Scientist: How does a nanobody grip a helical surface where greasy leucine, isoleucine and methionine side chains lie among charged and polar ones? That is the problem posed by this site on a DUF2934 family protein from Xanthomonadaceae.

The target sequence is: MDPAERQRRTRELARQIWETEGRPDGQELRHWGMAERLVEAEIAARALEQPANEGTAGEEDDRADA

The starting nanobody is: QVQLVESGGGLVQPGGSLRLSCAASGSISSMLIVGWYRQAPGEQRESVASMLKAGVLDYADSVKGRFTISRDNAKNTVALQMNSLKPEDTAVYYCHALVLLRGRYVSYWGQGTQVTVSS

Folding the sequences together gives this model.
Amino acid sequence: MDPAERQRRTRELARQIWETEGRPDGQELRHWGMAERLVEAEIAARALEQPANEGTAGEEDDRADA
Amino acid sequence: QVQLVESGGGLVQPGGSLRLSCAASGSISSMLIVGWYRQAPGEQRESVASMLKAGVLDYADSVKGRFTISRDNAKNTVALQMNSLKPEDTAVYYCHALVLLRGRYVSYWGQGTQVTVSS
């Protein structure tokens, strides 16, 4: 995901958190931080769900000893 | 639709403890954010404690070190342990969930449970 797209999604989610909290004053940095962490988690989850990984041994448990 | 039901509120003396619980009809582990908000009369609703899907916890500065949010996946509940309660913690406490549903962010709220800290 390119940096501009990441920033747009983070801004959108931060705004939605702000709306959810009743549009409080002075919470912008906190909402941004929460949104960043959620976007990062989404990116990480997508990397694990890529189709190429589902059909290969690359998704095997690290505990699989040979 | 997700339904959230709070319990555990009540009247307690300053310095006391309460444990709030929130039962959910949907899987809490799949929610983007699950947490607790509170609103005192005449004030705006404020975030108290949140658990993000990535496992990150977020607490309001006013409750850090006194409140602990936790999750019980077997019971599909989220709890708020409130210790060292102060009169300023008096409020209605709401359970909240933020869910990503088919590309849209959707919020669900419980009905609230009253917490009163008074002598």

Colleague: Every structure and binding effect here is computed, so however reasonable it sounds, it remains a prediction. Numbering runs sequentially along each chain, without an antibody scheme.

The nanobody's CDR1 loop rests Ile33 on the target's Ile17 and Leu38. In CDR2, Leu52 covers the target's Met34 and Leu38, Val56 meets its Arg37, and Asp58 forms a salt bridge with its Arg30. In CDR3, Tyr105 lies against the target's Leu13 and Gln16, and His96 against its Thr20. Framework residues Tyr37, Arg45 and Trp109 gather around the target's Thr20 and Glu21.

Scientist: With that nanobody as the current lead, what does phenylalanine in place of Tyr105 do?

Colleague: Computed binding holds steady. The ring still covers the target's Leu13 and Gln16 and also reaches Glu12, so the hydroxyl appears dispensable. The lead stays as it is.

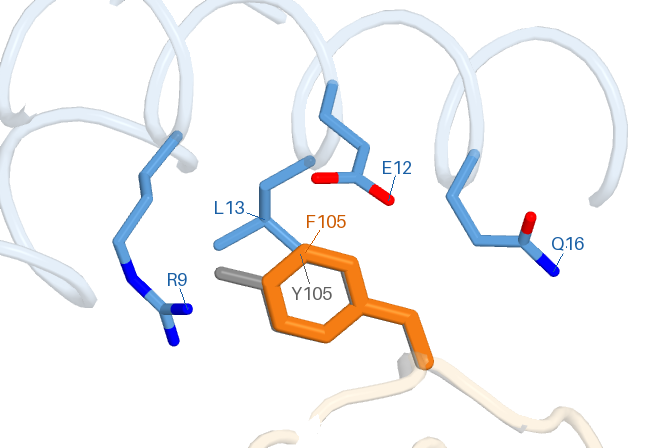
Phenylalanine in place of Tyr105 near the target's Arg9, Glu12, Leu13 and Gln16, with the old side chain gray, the new one orange and target residues blue. Dashes in these pictures mark polar contacts in a single prediction; the description keeps to bonds found in a majority of the models.

Scientist: And valine in place of Ile33?

Colleague: Computed binding goes down, and the mutant has no reliable placement on the target. Valine is one carbon shorter, perhaps too short to span the target's Ile17 and Leu38 as isoleucine does.

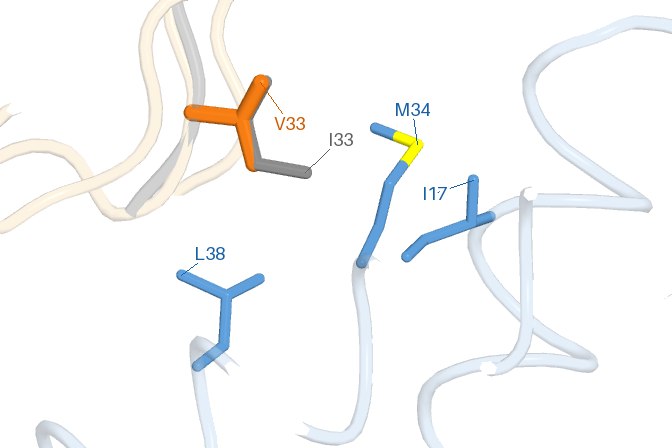
Valine in place of Ile33, overlaid on the lead's pose by the target's Ile17, Met34 and Leu38.

Scientist: What about isoleucine in place of both Leu52 and Ala54, in CDR2?

Colleague: The pair lowers predicted binding and leaves the pose uncertain. In the lead, Leu52 sits on the target's Met34 and Leu38, while Ala54 grazes its Ala41. Different branching at 52 or extra bulk at 54 could be responsible.

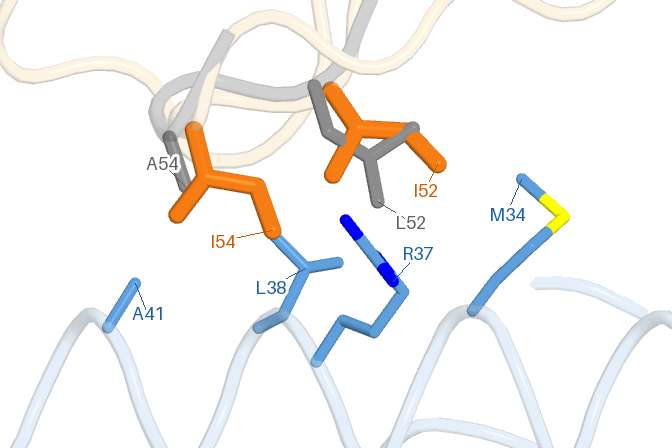
Isoleucine in place of Leu52 and Ala54, with the target's Met34, Arg37, Leu38 and Ala41.

Scientist: Tyrosine in place of Leu32 in CDR1, with lysine in place of Tyr105?

Colleague: Down goes computed binding, with no dependable pose. Leu32 only brushes the target's Leu38, while the Tyr105 ring covers its Leu13 and Gln16. A charge beside that leucine may be unwelcome, but the new ring at 32 could matter too.

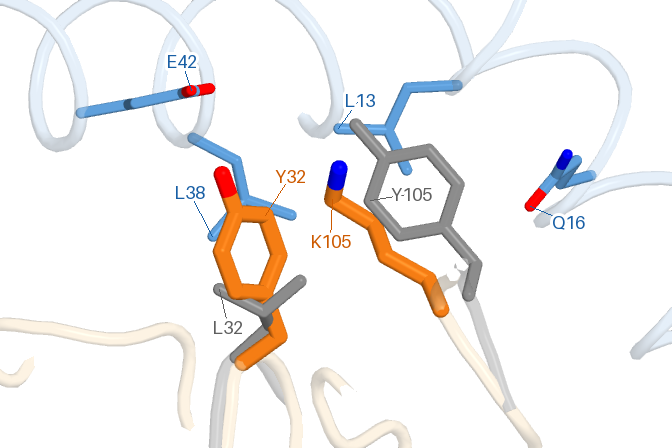
Tyrosine in place of Leu32 and lysine in place of Tyr105, overlaid on the lead's pose by the target's Leu13, Gln16, Leu38 and Glu42.

Scientist: How does tyrosine in place of Leu52 fare on its own?

Colleague: Predicted binding drops, and the docking becomes unclear. A broad, rigid ring with a polar tip probably fits the target's Met34 and Leu38 less well than leucine does.

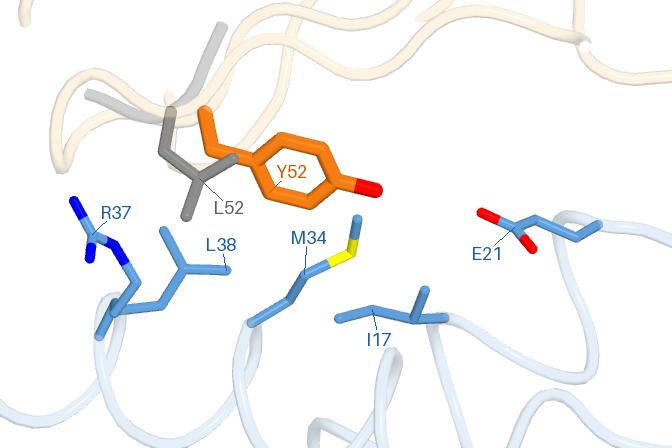
Tyrosine in place of Leu52, with the target's Ile17, Glu21, Met34, Arg37 and Leu38.

Scientist: Suppose we have alanine in place of Ile33 and tyrosine in place of Asp58.

Colleague: Computed binding falls, without a trustworthy pose. Alanine removes most of the side chain touching the target's Ile17 and Leu38, and tyrosine cannot form the salt bridge to its Arg30. The valine result suggests that shortening 33 could be enough.

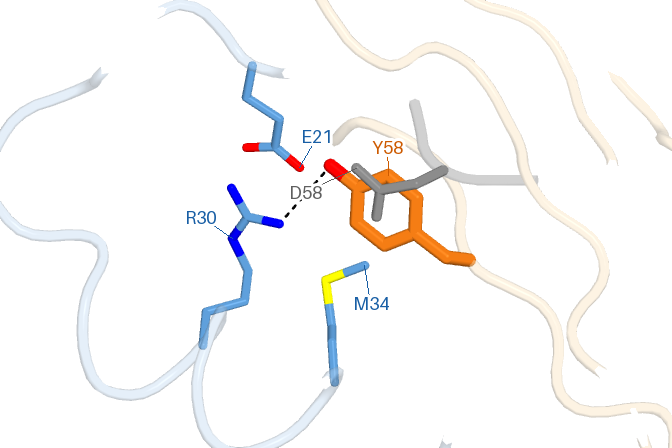
Tyrosine in place of Asp58, with the target's Glu21, Arg30 and Met34.

Scientist: Lysine in place of Leu52, together with alanine in place of Val56?

Colleague: Predicted binding goes down sharply, and no clear pose emerges. Lysine would bring charge to the target's oily Met34 and Leu38, close to its positive Arg37, while alanine offers that arginine less surface than valine. Both may contribute.

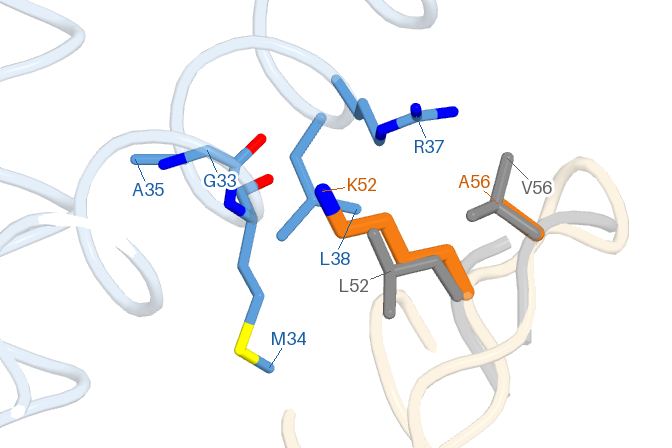
Lysine in place of Leu52 and alanine in place of Val56, overlaid on the lead's pose by the target's Gly33, Met34, Ala35, Arg37 and Leu38.

Scientist: What of tyrosine in place of both Ile33 and CDR3's Ser107?

Colleague: This mutant loses computed binding, and its placement is doubtful. A ring could crowd the target's Ile17 and Leu38, where isoleucine fits, or its Thr20, which the small serine just skims.

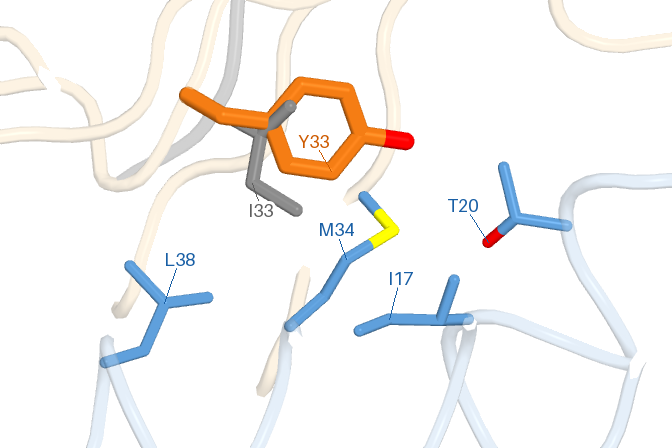
Tyrosine in place of Ile33, overlaid on the lead's pose by the target's Ile17, Thr20, Met34 and Leu38.

Scientist: And tyrosine in place of Ser50 in CDR2, plus glutamine in place of Tyr105?

Colleague: Predicted binding declines, with the pose unresolved. Ser50 has no lasting target contact, so tyrosine adds bulk where there may be no room. Glutamine gives up the ring on the target's Leu13 and Gln16. The two effects cannot be separated.

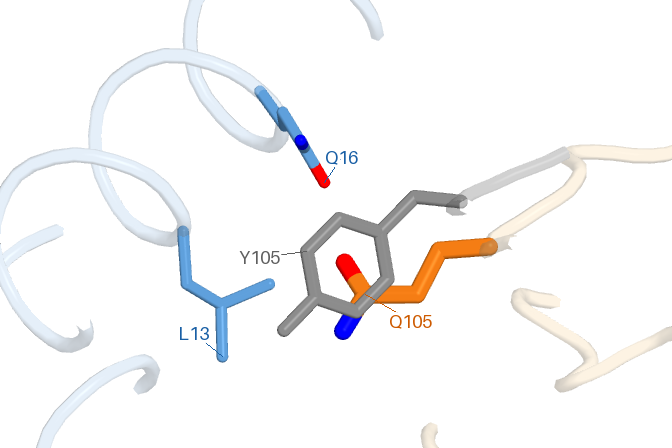
Glutamine in place of Tyr105, with the target's Leu13 and Gln16.

Scientist: Alanine in place of Leu52, with lysine in place of Ala54?

Colleague: Computed binding goes down, and the arrangement is uncertain. Alanine is probably too small to cover the target's Met34 and Leu38, though a long, charged side chain near its Ala41 might also hurt.

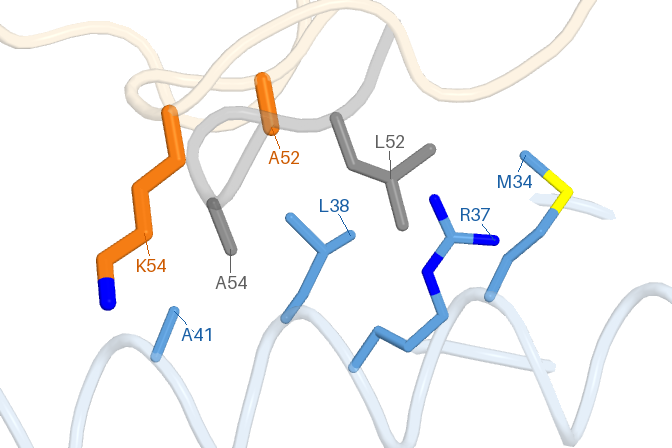
Alanine in place of Leu52 and lysine in place of Ala54, with the target's Met34, Arg37, Leu38 and Ala41.

Scientist: What happens with just valine in place of Ser50?

Colleague: Predicted binding hardly moves. Valine makes a glancing contact with the target's Met34 that serine lacks, but the nanobody's Val56 loses its packing on the target's Arg37. These may cancel, and the substitution is not kept.

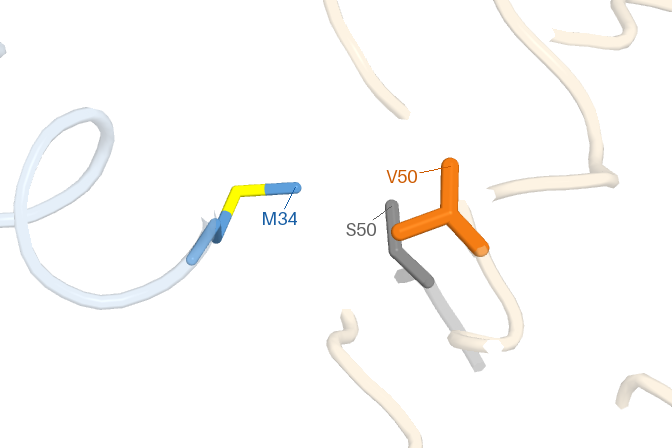
Valine in place of Ser50, with the target's Met34.

Scientist: Tryptophan in place of Lys53 in CDR2, and tyrosine in place of Ser107?

Colleague: The result is lower computed binding and no convincing pose. Lys53 only grazes the target's Leu38, as Ser107 does its Thr20. These light contacts need not mean there is space for large rings, though either substitution could be the cause.

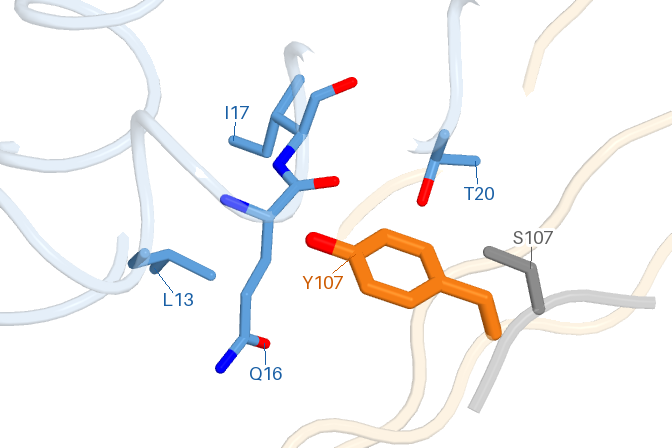
Tyrosine in place of Ser107, with the target's Leu13, Gln16, Ile17 and Thr20.

Scientist: How about glutamine in place of both Val56 and Asp58?

Colleague: Computed binding is essentially unchanged, so the lead stands. Gln56 still lies against the target's Arg37. Gln58 trades the salt bridge to its Arg30 for packing on Met34, and the nanobody's Tyr105 picks up the target's Glu12. The bridge seems replaceable, at least in this combination.

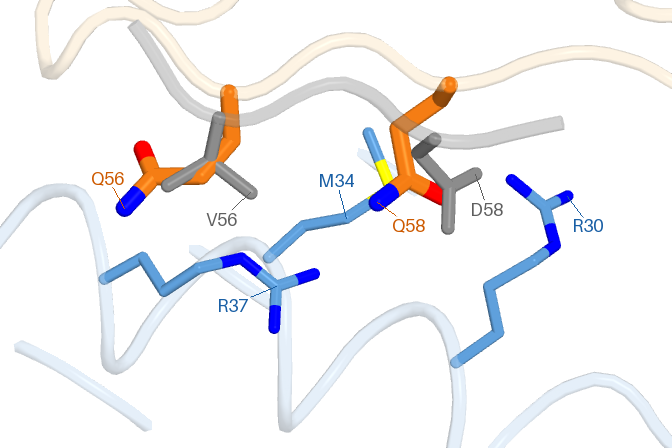
Glutamine in place of Val56 and Asp58, with the target's Arg30, Met34 and Arg37.

Scientist: And valine in place of Leu52?

Colleague: Predicted binding goes down, leaving no firm pose. Valine is hydrophobic too, but shorter and branched nearer the backbone. Taken with the other variants at 52, this suggests that the target's Met34 and Leu38 suit leucine's particular shape.

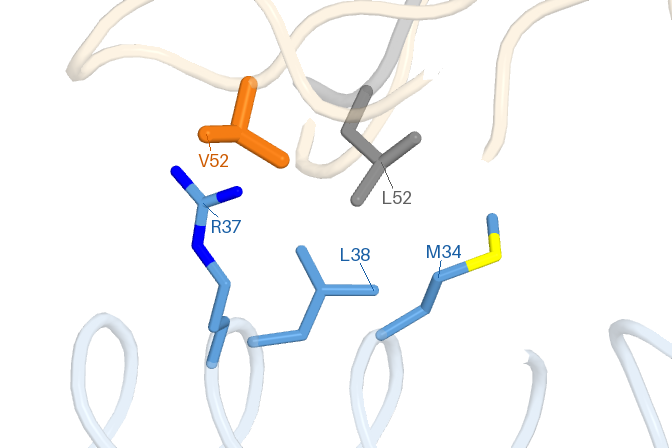
Valine in place of Leu52, with the target's Met34, Arg37 and Leu38.

Scientist: What about glycine in place of Ala54?

Colleague: Computed binding goes up, and this mutant becomes the current lead. The faint contact with the target's Ala41 disappears, while the nanobody's Leu32 now packs against the target's Leu38. Glycine's small size and backbone freedom may let the neighbouring loops settle closer.

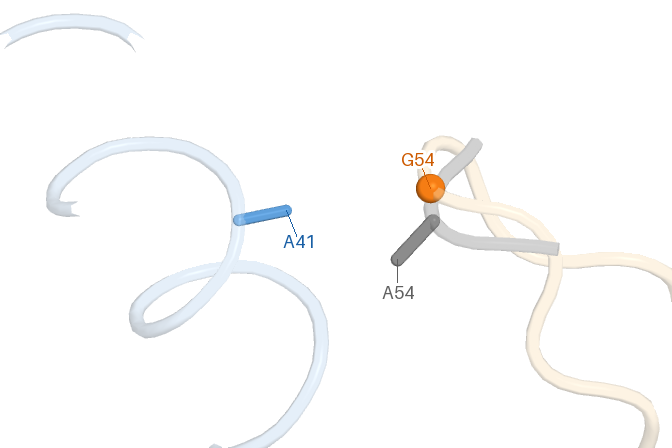
Glycine in place of Ala54, with the target's Ala41.

Scientist: On that lead, isoleucine in place of Val34 in CDR1 and phenylalanine in place of Leu98 in CDR3?

Colleague: Predicted binding rises, and both join Gly54 in the current lead. Leu98 only skims the target's Leu13 and Ile17, whereas the broader Phe98 presses on both and on Gln16. That is a plausible explanation, but residue 34, with no steady target contact before or after, could help from within the fold.

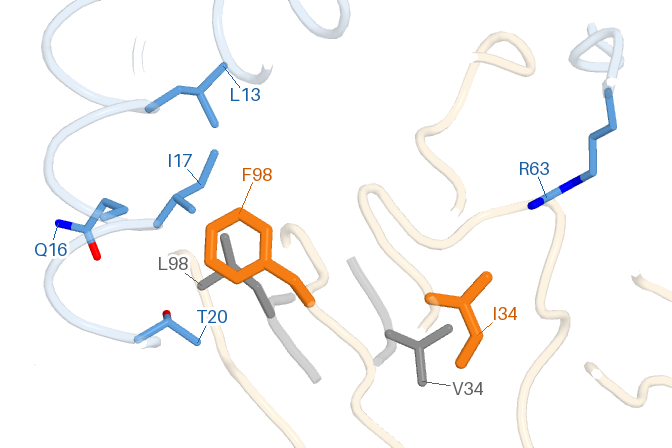
Isoleucine in place of Val34 and phenylalanine in place of Leu98, with the target's Leu13, Gln16, Ile17, Thr20 and Arg63.

Scientist: Proline in place of Tyr105, with tyrosine in place of Ser107?

Colleague: Computed binding plunges, and the pose cannot be trusted. In the current lead, Ser107 hydrogen-bonds to the target's Thr20, a bond tyrosine would probably disrupt. Proline removes the aromatic cover from the target's Leu13 and Gln16 and may distort CDR3.

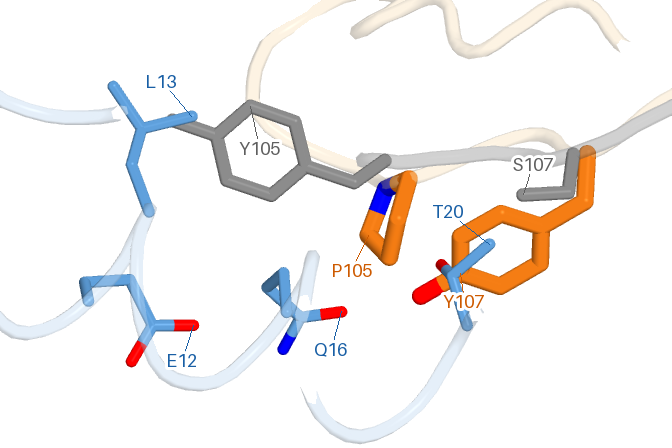
Proline in place of Tyr105 and tyrosine in place of Ser107, overlaid on the lead's pose by the target's Glu12, Leu13, Gln16 and Thr20.

Scientist: And asparagine in place of both Tyr105 and Ser107?

Colleague: Computed binding goes up by a wide margin, making this the current lead. Asn105 gives up the target's Leu13 but hydrogen-bonds to its Gln16 while still packing there. Asn107 keeps the hydrogen bond to its Thr20 and adds packing. Short amides seem well matched to these polar partners, though neither substitution is isolated.

The pose also shifts. The nanobody's Ser47 gains contact with the target's Glu21, and Asp58 with its Met34. Meanwhile Tyr37 loses a hydrogen bond to the target's Glu21, and Phe98 leaves its Ile17.

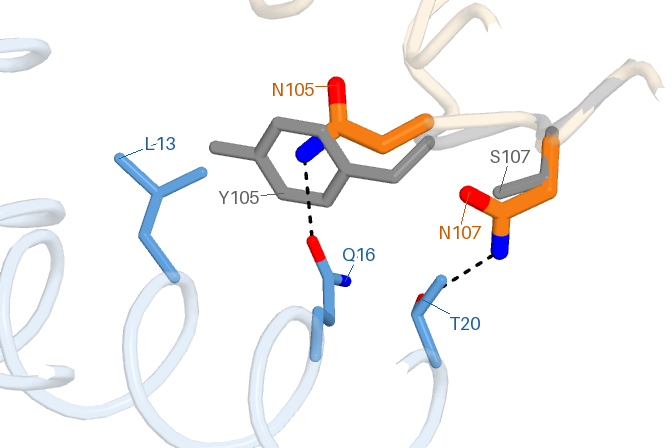
Asparagine in place of Tyr105 and Ser107, with the old nanobody overlaid on the new pose by the target's Leu13, Gln16 and Thr20.

Scientist: Which design comes out best overall?

Colleague: That one, carrying Ile34, Gly54, Phe98, Asn105 and Asn107. Its predicted binding is far above the start's, and its interface is modelled with confidence.

Its sequence is: QVQLVESGGGLVQPGGSLRLSCAASGSISSMLIIGWYRQAPGEQRESVASMLKGGVLDYADSVKGRFTISRDNAKNTVALQMNSLKPEDTAVYYCHAFVLLRGRNVNYWGQGTQVTVSS

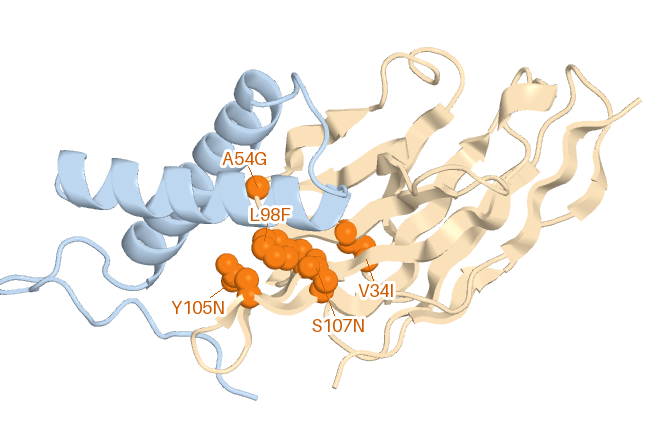
The whole final complex, with the target pale blue, the nanobody pale orange and side chains that differ from the start as orange spheres.

Scientist: So what does this target want from a binder?

Colleague: The predictions favor closely fitted aliphatic side chains on its hydrophobic patch: the nanobody's Ile33 on the target's Ile17 and Leu38, and Leu52 on its Met34, Arg37 and Leu38. Leu32 adds cover, apparently helped by glycine at 54.

Along the target's Leu13, Gln16 and Thr20, they favor a ring at nanobody position 98, tried only alongside Ile34, and short hydrogen-bonding amides at 105 and 107. The nanobody's His96 and Trp109 also hold the target's Thr20, while Tyr37 and Ser47 meet its Glu21. Val56 and Asp58 face the target's arginines and tolerate a pair of glutamines.

Avoid shrinking, enlarging or charging the side chains at 33 and 52. Be wary, too, of bulk at 54, tyrosine at 107, and lysine, glutamine or proline at 105, although these lower computed binding only as tested in pairs with other substitutions.